Designing a minibinder against a TfoX/Sxy family protein

A phenylalanine in a loop of the target, met by three greasy side chains from the binder, is the landmark of this site. The target is a TfoX/Sxy family protein from Mycobacteriales, possibly a single domain of it, and the binder has 88 residues and four helices. All structures and effects described here come from computer prediction, and none is measured.

Target sequence: MGYTAEQLRVLVAACEQFRDSQAPPGYRDGLALCLIDSLQSTGVTYSSVENVVARYRSYRREQCGDPNRDGVPELLATFDELDGPHGWAQKIGNNNRTSTRSGVLKSQAIQDAARVLHEAGIETAADLREAAQDEAHLAD

Starting binder: MSIVVRLFIRLMKVKQSPEEHSIEEIARLIADARFESDKLKDPEDADTVFFFYLIAIDLLARKLGISKEELREIVEDFVKKAYEEQRQ

Predicted complex (target, then binder):
Amino acid sequence: MGYTAEQLRVLVAACEQFRDSQAPPGYRDGLALCLIDSLQSTGVTYSSVENVVARYRSYRREQCGDPNRDGVPELLATFDELDGPHGWAQKIGNNNRTSTRSGVLKSQAIQDAARVLHEAGIETAADLREAAQDEAHLAD
Amino acid sequence: MSIVVRLFIRLMKVKQSPEEHSIEEIARLIADARFESDKLKDPEDADTVFFFYLIAIDLLARKLGISKEELREIVEDFVKKAYEEQRQ
Repeated sequence: MGYTAEQLRVLVAACEQFRDSQAPPGYRDGLALCLIDSLQSTGVTYSSVENVVARYRSYRREQCGDPNRDGVPELLATFDELDGPHGWAQKIGNNNRTSTRSGVLKSQAIQDAARVLHEAGIETAADLREAAQDEAHLAD
Repeated sequence: MSIVVRLFIRLMKVKQSPEEHSIEEIARLIADARFESDKLKDPEDADTVFFFYLIAIDLLARKLGISKEELREIVEDFVKKAYEEQRQ
């Protein structure tokens, strides 16, 4: 099965002794930035993630877009424009790979994740929030 | 919708607004991903969900102001104890 509610409470208590830090800012309207930040964040310093986010913002702002509101279509368009995950890695991302058995470029993982959300009908940050509500209803 | 996709949606919801989600909510996501990665039969799915666990660890560690290594030790102790108690 996994764990009990009591076991989870012990874990939560252990975490709450540190809760005095400020959370990192979110990307409430920018689903693309959420994907980038999340998939770039493992096994690296925070400055490495910040650099990728900054390069994505610069790329999109040069196109007169608003990267803070980009969803799946805008993110996938950047992959097309940059000739796939390798081109995206060179211009925006880096050469870091996921820790999965496949060990793919993090840029490939970002593209794959965007495609999964597209297939699920999730294109924008608002769509994601709506999908989370539907999960709660279905769980009844 | 697969368990892999459901866990990913939960992770992205938290990443949108980390300060609006409790330590308990994020810890539950971490625990669910960690145990699901052990249960999944498809090795690629298991690796993917373990990757979600690592992302959630990074997020919670930043929220708590500790290293991801420190948090991972805390969580893995929890996991170890949970498995030991299941032996009954």

Each step makes several replacements in the parent sequence, the best design so far, and is compared with it. Residues belong to the binder unless marked as the target's.

Step 1. Q: Q16 in helix 1 hydrogen-bonds to the backbone of target Y27, R28 and A125, and P18 rests on target P25 and G26. What does Q16→G + P18→D + L54→N + L71→N do? A: It is expected to hurt. D18 gains a salt bridge with target R28, but G16 keeps only a backbone bond to that residue. Losing the glutamine side chain may contribute, as may making two leucines polar.

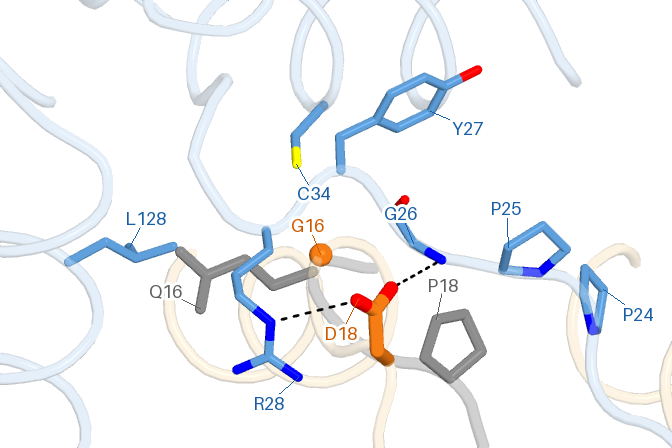
Q16→G and P18→D near target P25, G26, Y27 and R28, with old side chains gray, new ones orange and target residues blue. These views use one predicted model apiece and draw its polar contacts as dashes; some don't hold up in repeat predictions, and the text doesn't count them.

Step 2. Q: A27 touches target L11, while L64 and I74 both lie against target F18. How does A27→P + L64→V + I74→T fare? A: The set is expected to hurt. T74 leaves target F18, and V64 loses target C15 and a backbone bond to target S21. Thinner hydrophobic cover is a plausible cause, and proline may strain helix 2.

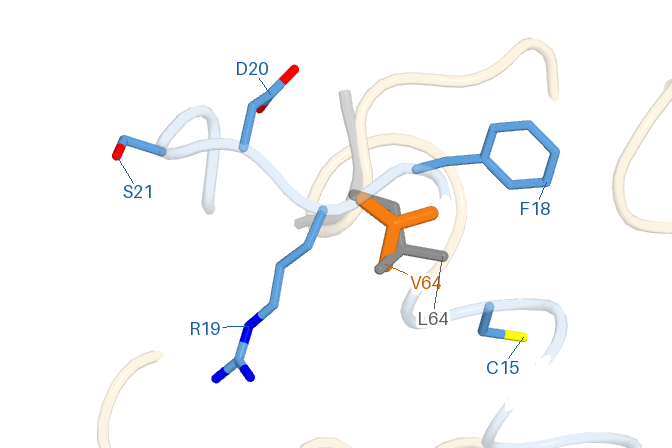
L64→V beside target C15, F18 and S21.

Step 3. Q: F8 sits among target L35, A113 and L117, A31 meets target Y3, and I55 meets target S38. What follows from F8→Q + A31→I + L54→S + I55→W? A: This is expected to hurt badly. Q8 bonds to the backbone of target A113 but loses target L35, and the bulky W55 finds no new partner. An amide probably suits the greasy patch around position 8 poorly.

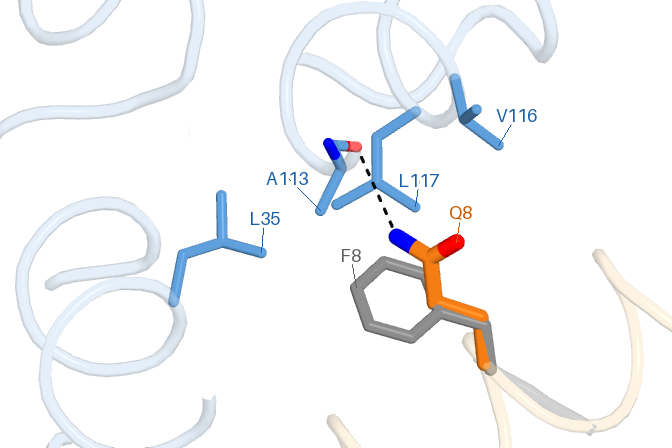
F8→Q among target L35, A113, V116 and L117.

Step 4. Q: R6 touches target E135, and Q16 rests on target L128 beside its hydrogen bonds. What is the effect of R6→K + Q16→F + D58→S + G65→N? A: Expect it to hurt considerably. F16 adds contacts with target L31 and C34 but gives up the bond to target A125. The ring may be too bulky here, or the loop may need G65's flexibility.

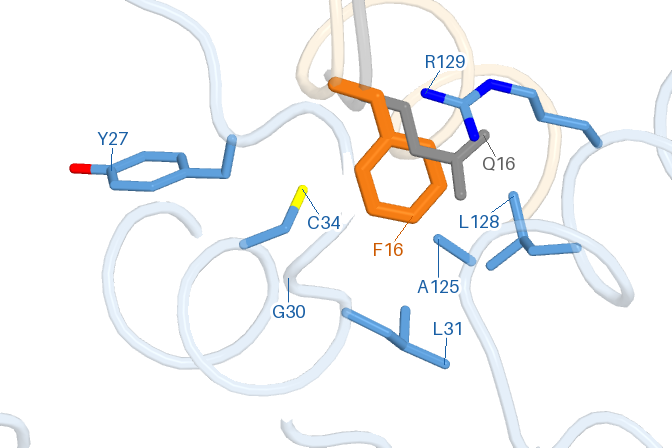
Q16→F near target Y27, L31, C34, A125 and L128.

Step 5. Q: K15 forms a salt bridge with target D37, A27 touches target L11, and F78 spans target Y3, Q7 and L11. What about K15→L + A27→F + F78→V? A: The trio is expected to hurt a great deal. F27 reaches target V12 and C15, but L15 cannot pair with the aspartate and V78 falls short of target Y3. Those losses likely outweigh the added packing.

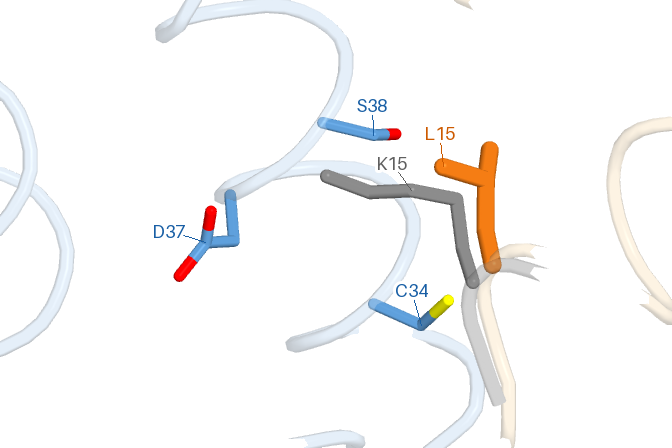
K15→L beside target C34, D37 and S38.

Step 6. Q: I9 lies on target I122 and L128, Q16 bonds to three target backbone positions, and K68 bonds to that of target V44. How does I9→L + Q16→F + L54→V + K68→S compare? A: It is expected to hurt severely. L9 and F16 both touch more residues, while S68 lets go and V5 loses target V116. The new shapes may unsettle helix 1, so broader contact need not mean a better fit.

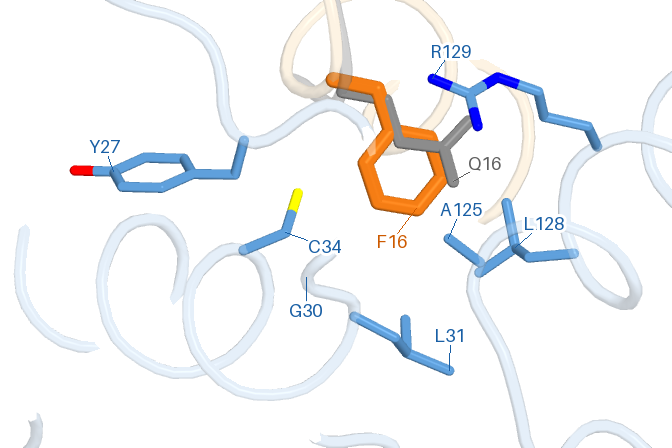
Q16→F with target L31, C34, A125, L128 and R129.

Step 7. Q: I9 has hydrophobic partners, R62 lies along target P24 and Y46, and K63 touches target A23. What happens with I9→D + E44→Q + R62→M + K63→Q? A: These replacements are expected to hurt heavily. The binder can no longer be placed reliably, so its contacts are unknown. A negative charge facing target I122 and L128 is a likely culprit.

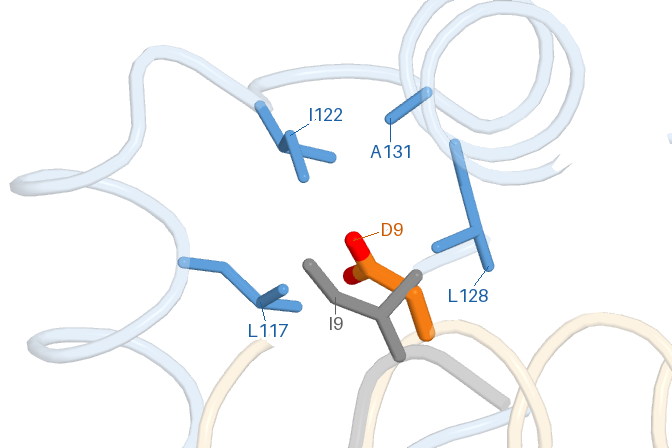
I9→D with target L117, I122, L128 and A131.

Step 8. Q: P18 rests on target P25 and G26, I23 on target E16, and K63 on target A23. What does P18→V + I23→K + K63→Q bring? A: It is expected to hurt. K23 pairs with target D20 and Q63 makes a backbone bond to target S21, but V18 loses contact. Exposed polar bonds may not repay the proline's packing and rigidity.

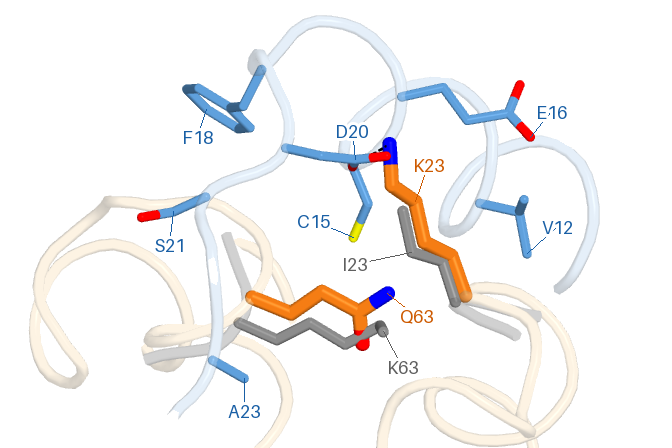
I23→K and K63→Q near target E16, D20, S21 and A23.

Step 9. Q: I9 contacts target I122 and L128, R62 contacts target P24 and Y46, and A82 only grazes the target. How does I9→L + R62→K + A82→L do? A: Though mostly conservative, the set is expected to hurt. L82 reaches target Q7, but L9 loses target L128 and K62 loses target Y46. Arginine's flat tip may suit that tyrosine better than lysine's amine does.

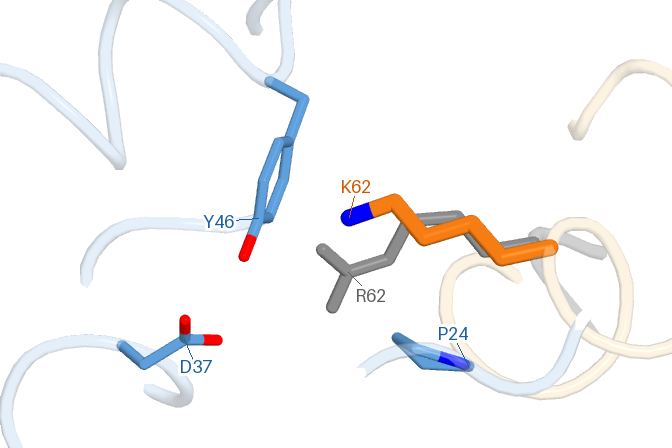
R62→K near target P24, D37 and Y46.

Step 10. Q: F8 touches target L35, A113 and L117, Q16 bonds to the target's backbone, and S17 skims target G26. What comes of F8→L + Q16→E + S17→R? A: It is expected to help, and this becomes the parent sequence. E16 forms a salt bridge with target R129 and R17 with target D29, while L8 trades target L35 for target V116. Complementary charges probably contribute, although each also sits near a like charge and no replacement is tested alone.

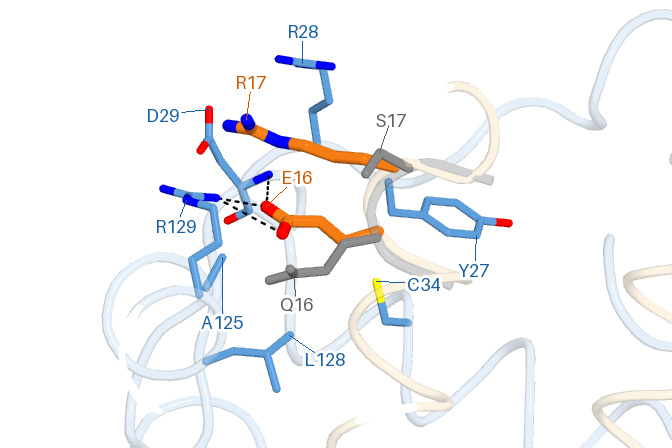
Q16→E and S17→R near target R28, D29 and R129.

Step 11. Q: K15, E16 and E20 pair with target D37, R129 and R28 respectively, and F35 touches target G2 and Y3. What does K15→G + E16→D + E20→L + F35→Y do? A: Expect it to hurt greatly. D16 keeps its salt bridge but loses target R28, D29 and C34, and the other two bridges vanish. Glycine may also loosen helix 1.

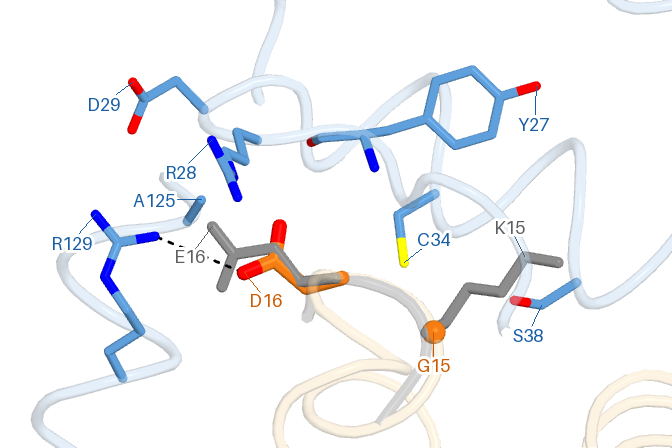
E16→D and K15→G near target Y27, D29, C34 and R129.

Step 12. Q: R6 pairs with target E135, E16 with target R129, F78 spans target Y3, Q7 and L11, and Q86 bonds to target G2. How does R6→A + E16→M + F78→Y + Q86→E fare? A: Little change is expected, and the parent sequence stays. M16 keeps the backbone bond to target Y27 and lies against target C34, A125 and L128. This flexible packing may offset the two lost salt bridges.

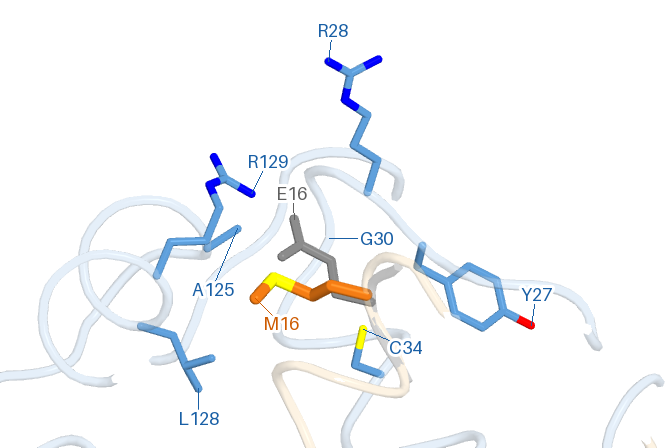
E16→M among target Y27, C34, A125, L128 and R129.

Step 13. Q: K13 touches target L128 and A132, E16 pairs with target R129, and A27 and A31 meet target L11 and Y3. What about K13→L + E16→M + A27→L + A31→L? A: The predicted result is about even, so nothing carries forward. M16 again trades charge for packing, and the helix 2 leucines broaden contact around target L11. That surface seems to accept leucine without rewarding it.

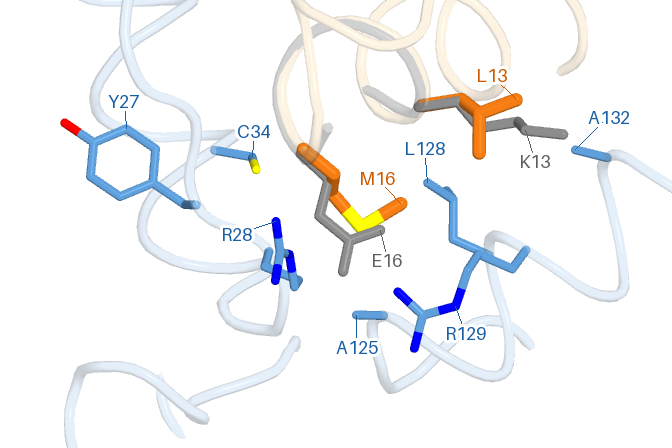
E16→M and K13→L near target C34, L128, R129 and A132.

Step 14. Q: K39, D47 and V49 have no stable target partners in the parent sequence, and K63 only brushes target S21, A23 and P24. What follows from K39→R + D47→E + V49→A + K63→R? A: The four are expected to help, and they enter the parent sequence. E47 skims target S99 and S102, R63 skims target D20, and K68 regains its bond to target V44. These small shifts do not clearly explain the gain.

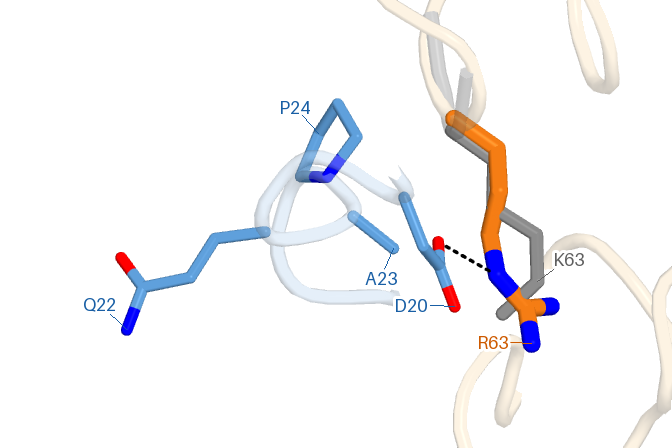
K63→R near target D20, Q22, A23 and P24.

Step 15. Q: A31 touches target Y3, E47 grazes target S99 and S102, and D58 grazes target S41. What is the effect of A31→Q + E47→N + D58→Q? A: It is expected to make little difference and is not kept. Q31 reaches target L8 and L11 and bonds to the backbone of target Q7. D32 and Q86 lose their hydrogen bonds, perhaps cancelling that gain.

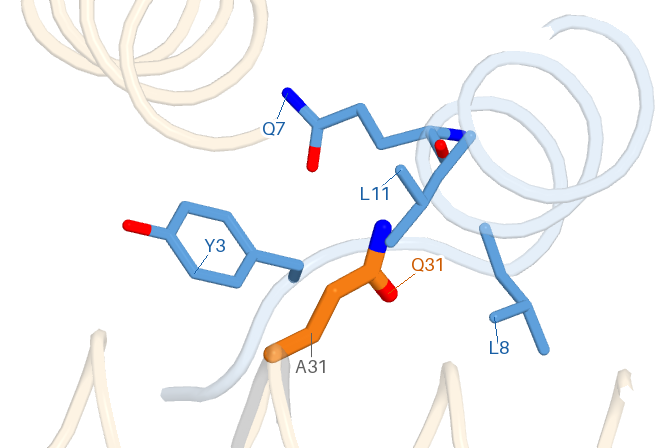
A31→Q among target Y3, Q7, L8 and L11.

Step 16. Q: I9 meets target I122 and A131, P18 target G26, A27 target L11, and F51 target L39, T42 and T98. How does I9→L + P18→G + A27→L + F51→P compare? A: It is expected to hurt sharply. No trustworthy arrangement of the complex emerges. Proline at 51 is a natural suspect, since it removes an aromatic contact and may kink helix 3.

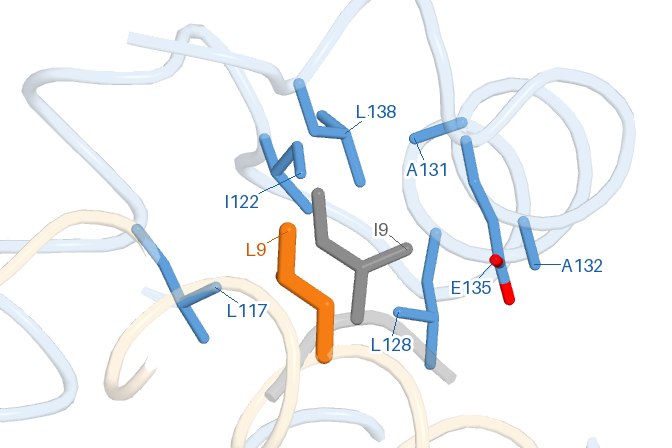
I9→L with target I122, L128, A131 and A132.

Step 17. Q: R10 has no steady partner, R28 touches target L8, D32 bonds to target Y3, and K68 to the backbone of target S41 and V44. What does R10→L + R28→K + D32→V + K68→Y bring? A: The predicted effect is roughly neutral, leaving the parent sequence in place. L10 and V32 reach target L138, while Y68 loses contact. New packing may balance the missing hydrogen bonds.

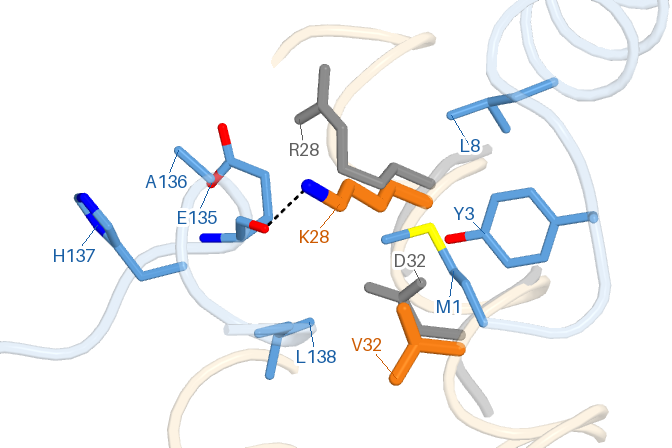
R28→K and D32→V near target Y3, L8 and L138.

Step 18. Q: L8 touches target A113 and L117, K15 and E16 pair with target D37 and R129, and R62 lies on target P24 and Y46. What comes of L8→I + K15→L + E16→I + R62→F? A: It is expected to hurt. I8 loses target L117, F62 loses target Y46, and both salt bridges go. The wider packing of I16 apparently cannot compensate.

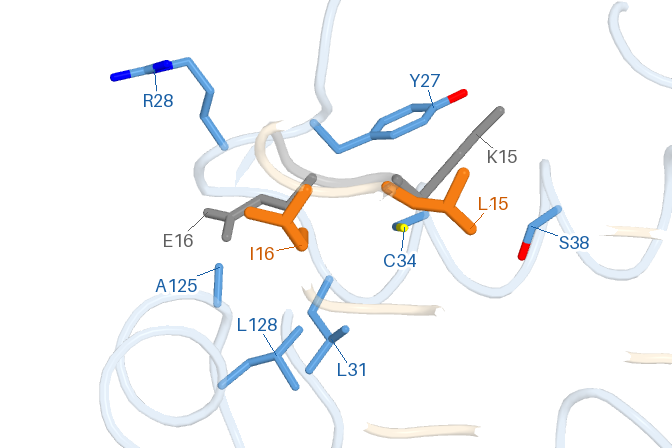
E16→I and K15→L near target Y27, L31, C34 and L128.

The best design comes from step 14 and carries F8→L + Q16→E + S17→R + K39→R + D47→E + V49→A + K63→R. It is predicted to be far better than the start, with a confidently modelled interface.

Final binder: MSIVVRLLIRLMKVKERPEEHSIEEIARLIADARFESDRLKDPEDAETAFFFYLIAIDLLARRLGISKEELREIVEDFVKKAYEEQRQ

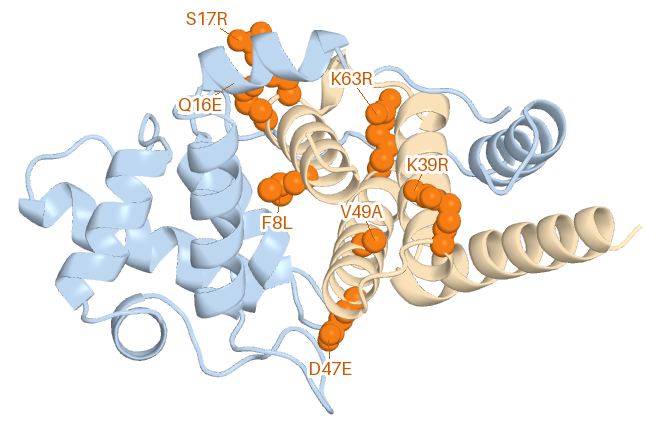
The whole final complex, with the target pale blue, the binder pale orange and side chains that differ from the start as orange spheres.

What does this target want? Since replacements always come in groups, each preference is an inference. The predictions favor a hydrophobic face on helix 1, with leucine at 8 against target A113 and L117, isoleucine at 9 against target I122, and M12 among target L31, C34, L35 and L128. Beside it they favor charges: K15 for target D37, E16 for target R129 and R17 for target D29, with methionine a workable alternative at 16.

Elsewhere they favor keeping P18 in its loop, F51 on target L39, R62 along target P24 and Y46, L64, I66 and I74 around target F18, and an aromatic ring at 78 near target L11. Extra bulk at 27 and 31 brings no predicted gain. The models argue against polar residues at 8 or 9, leucine at 9, phenylalanine at 16, losing the lysine at 15, and proline within the helices.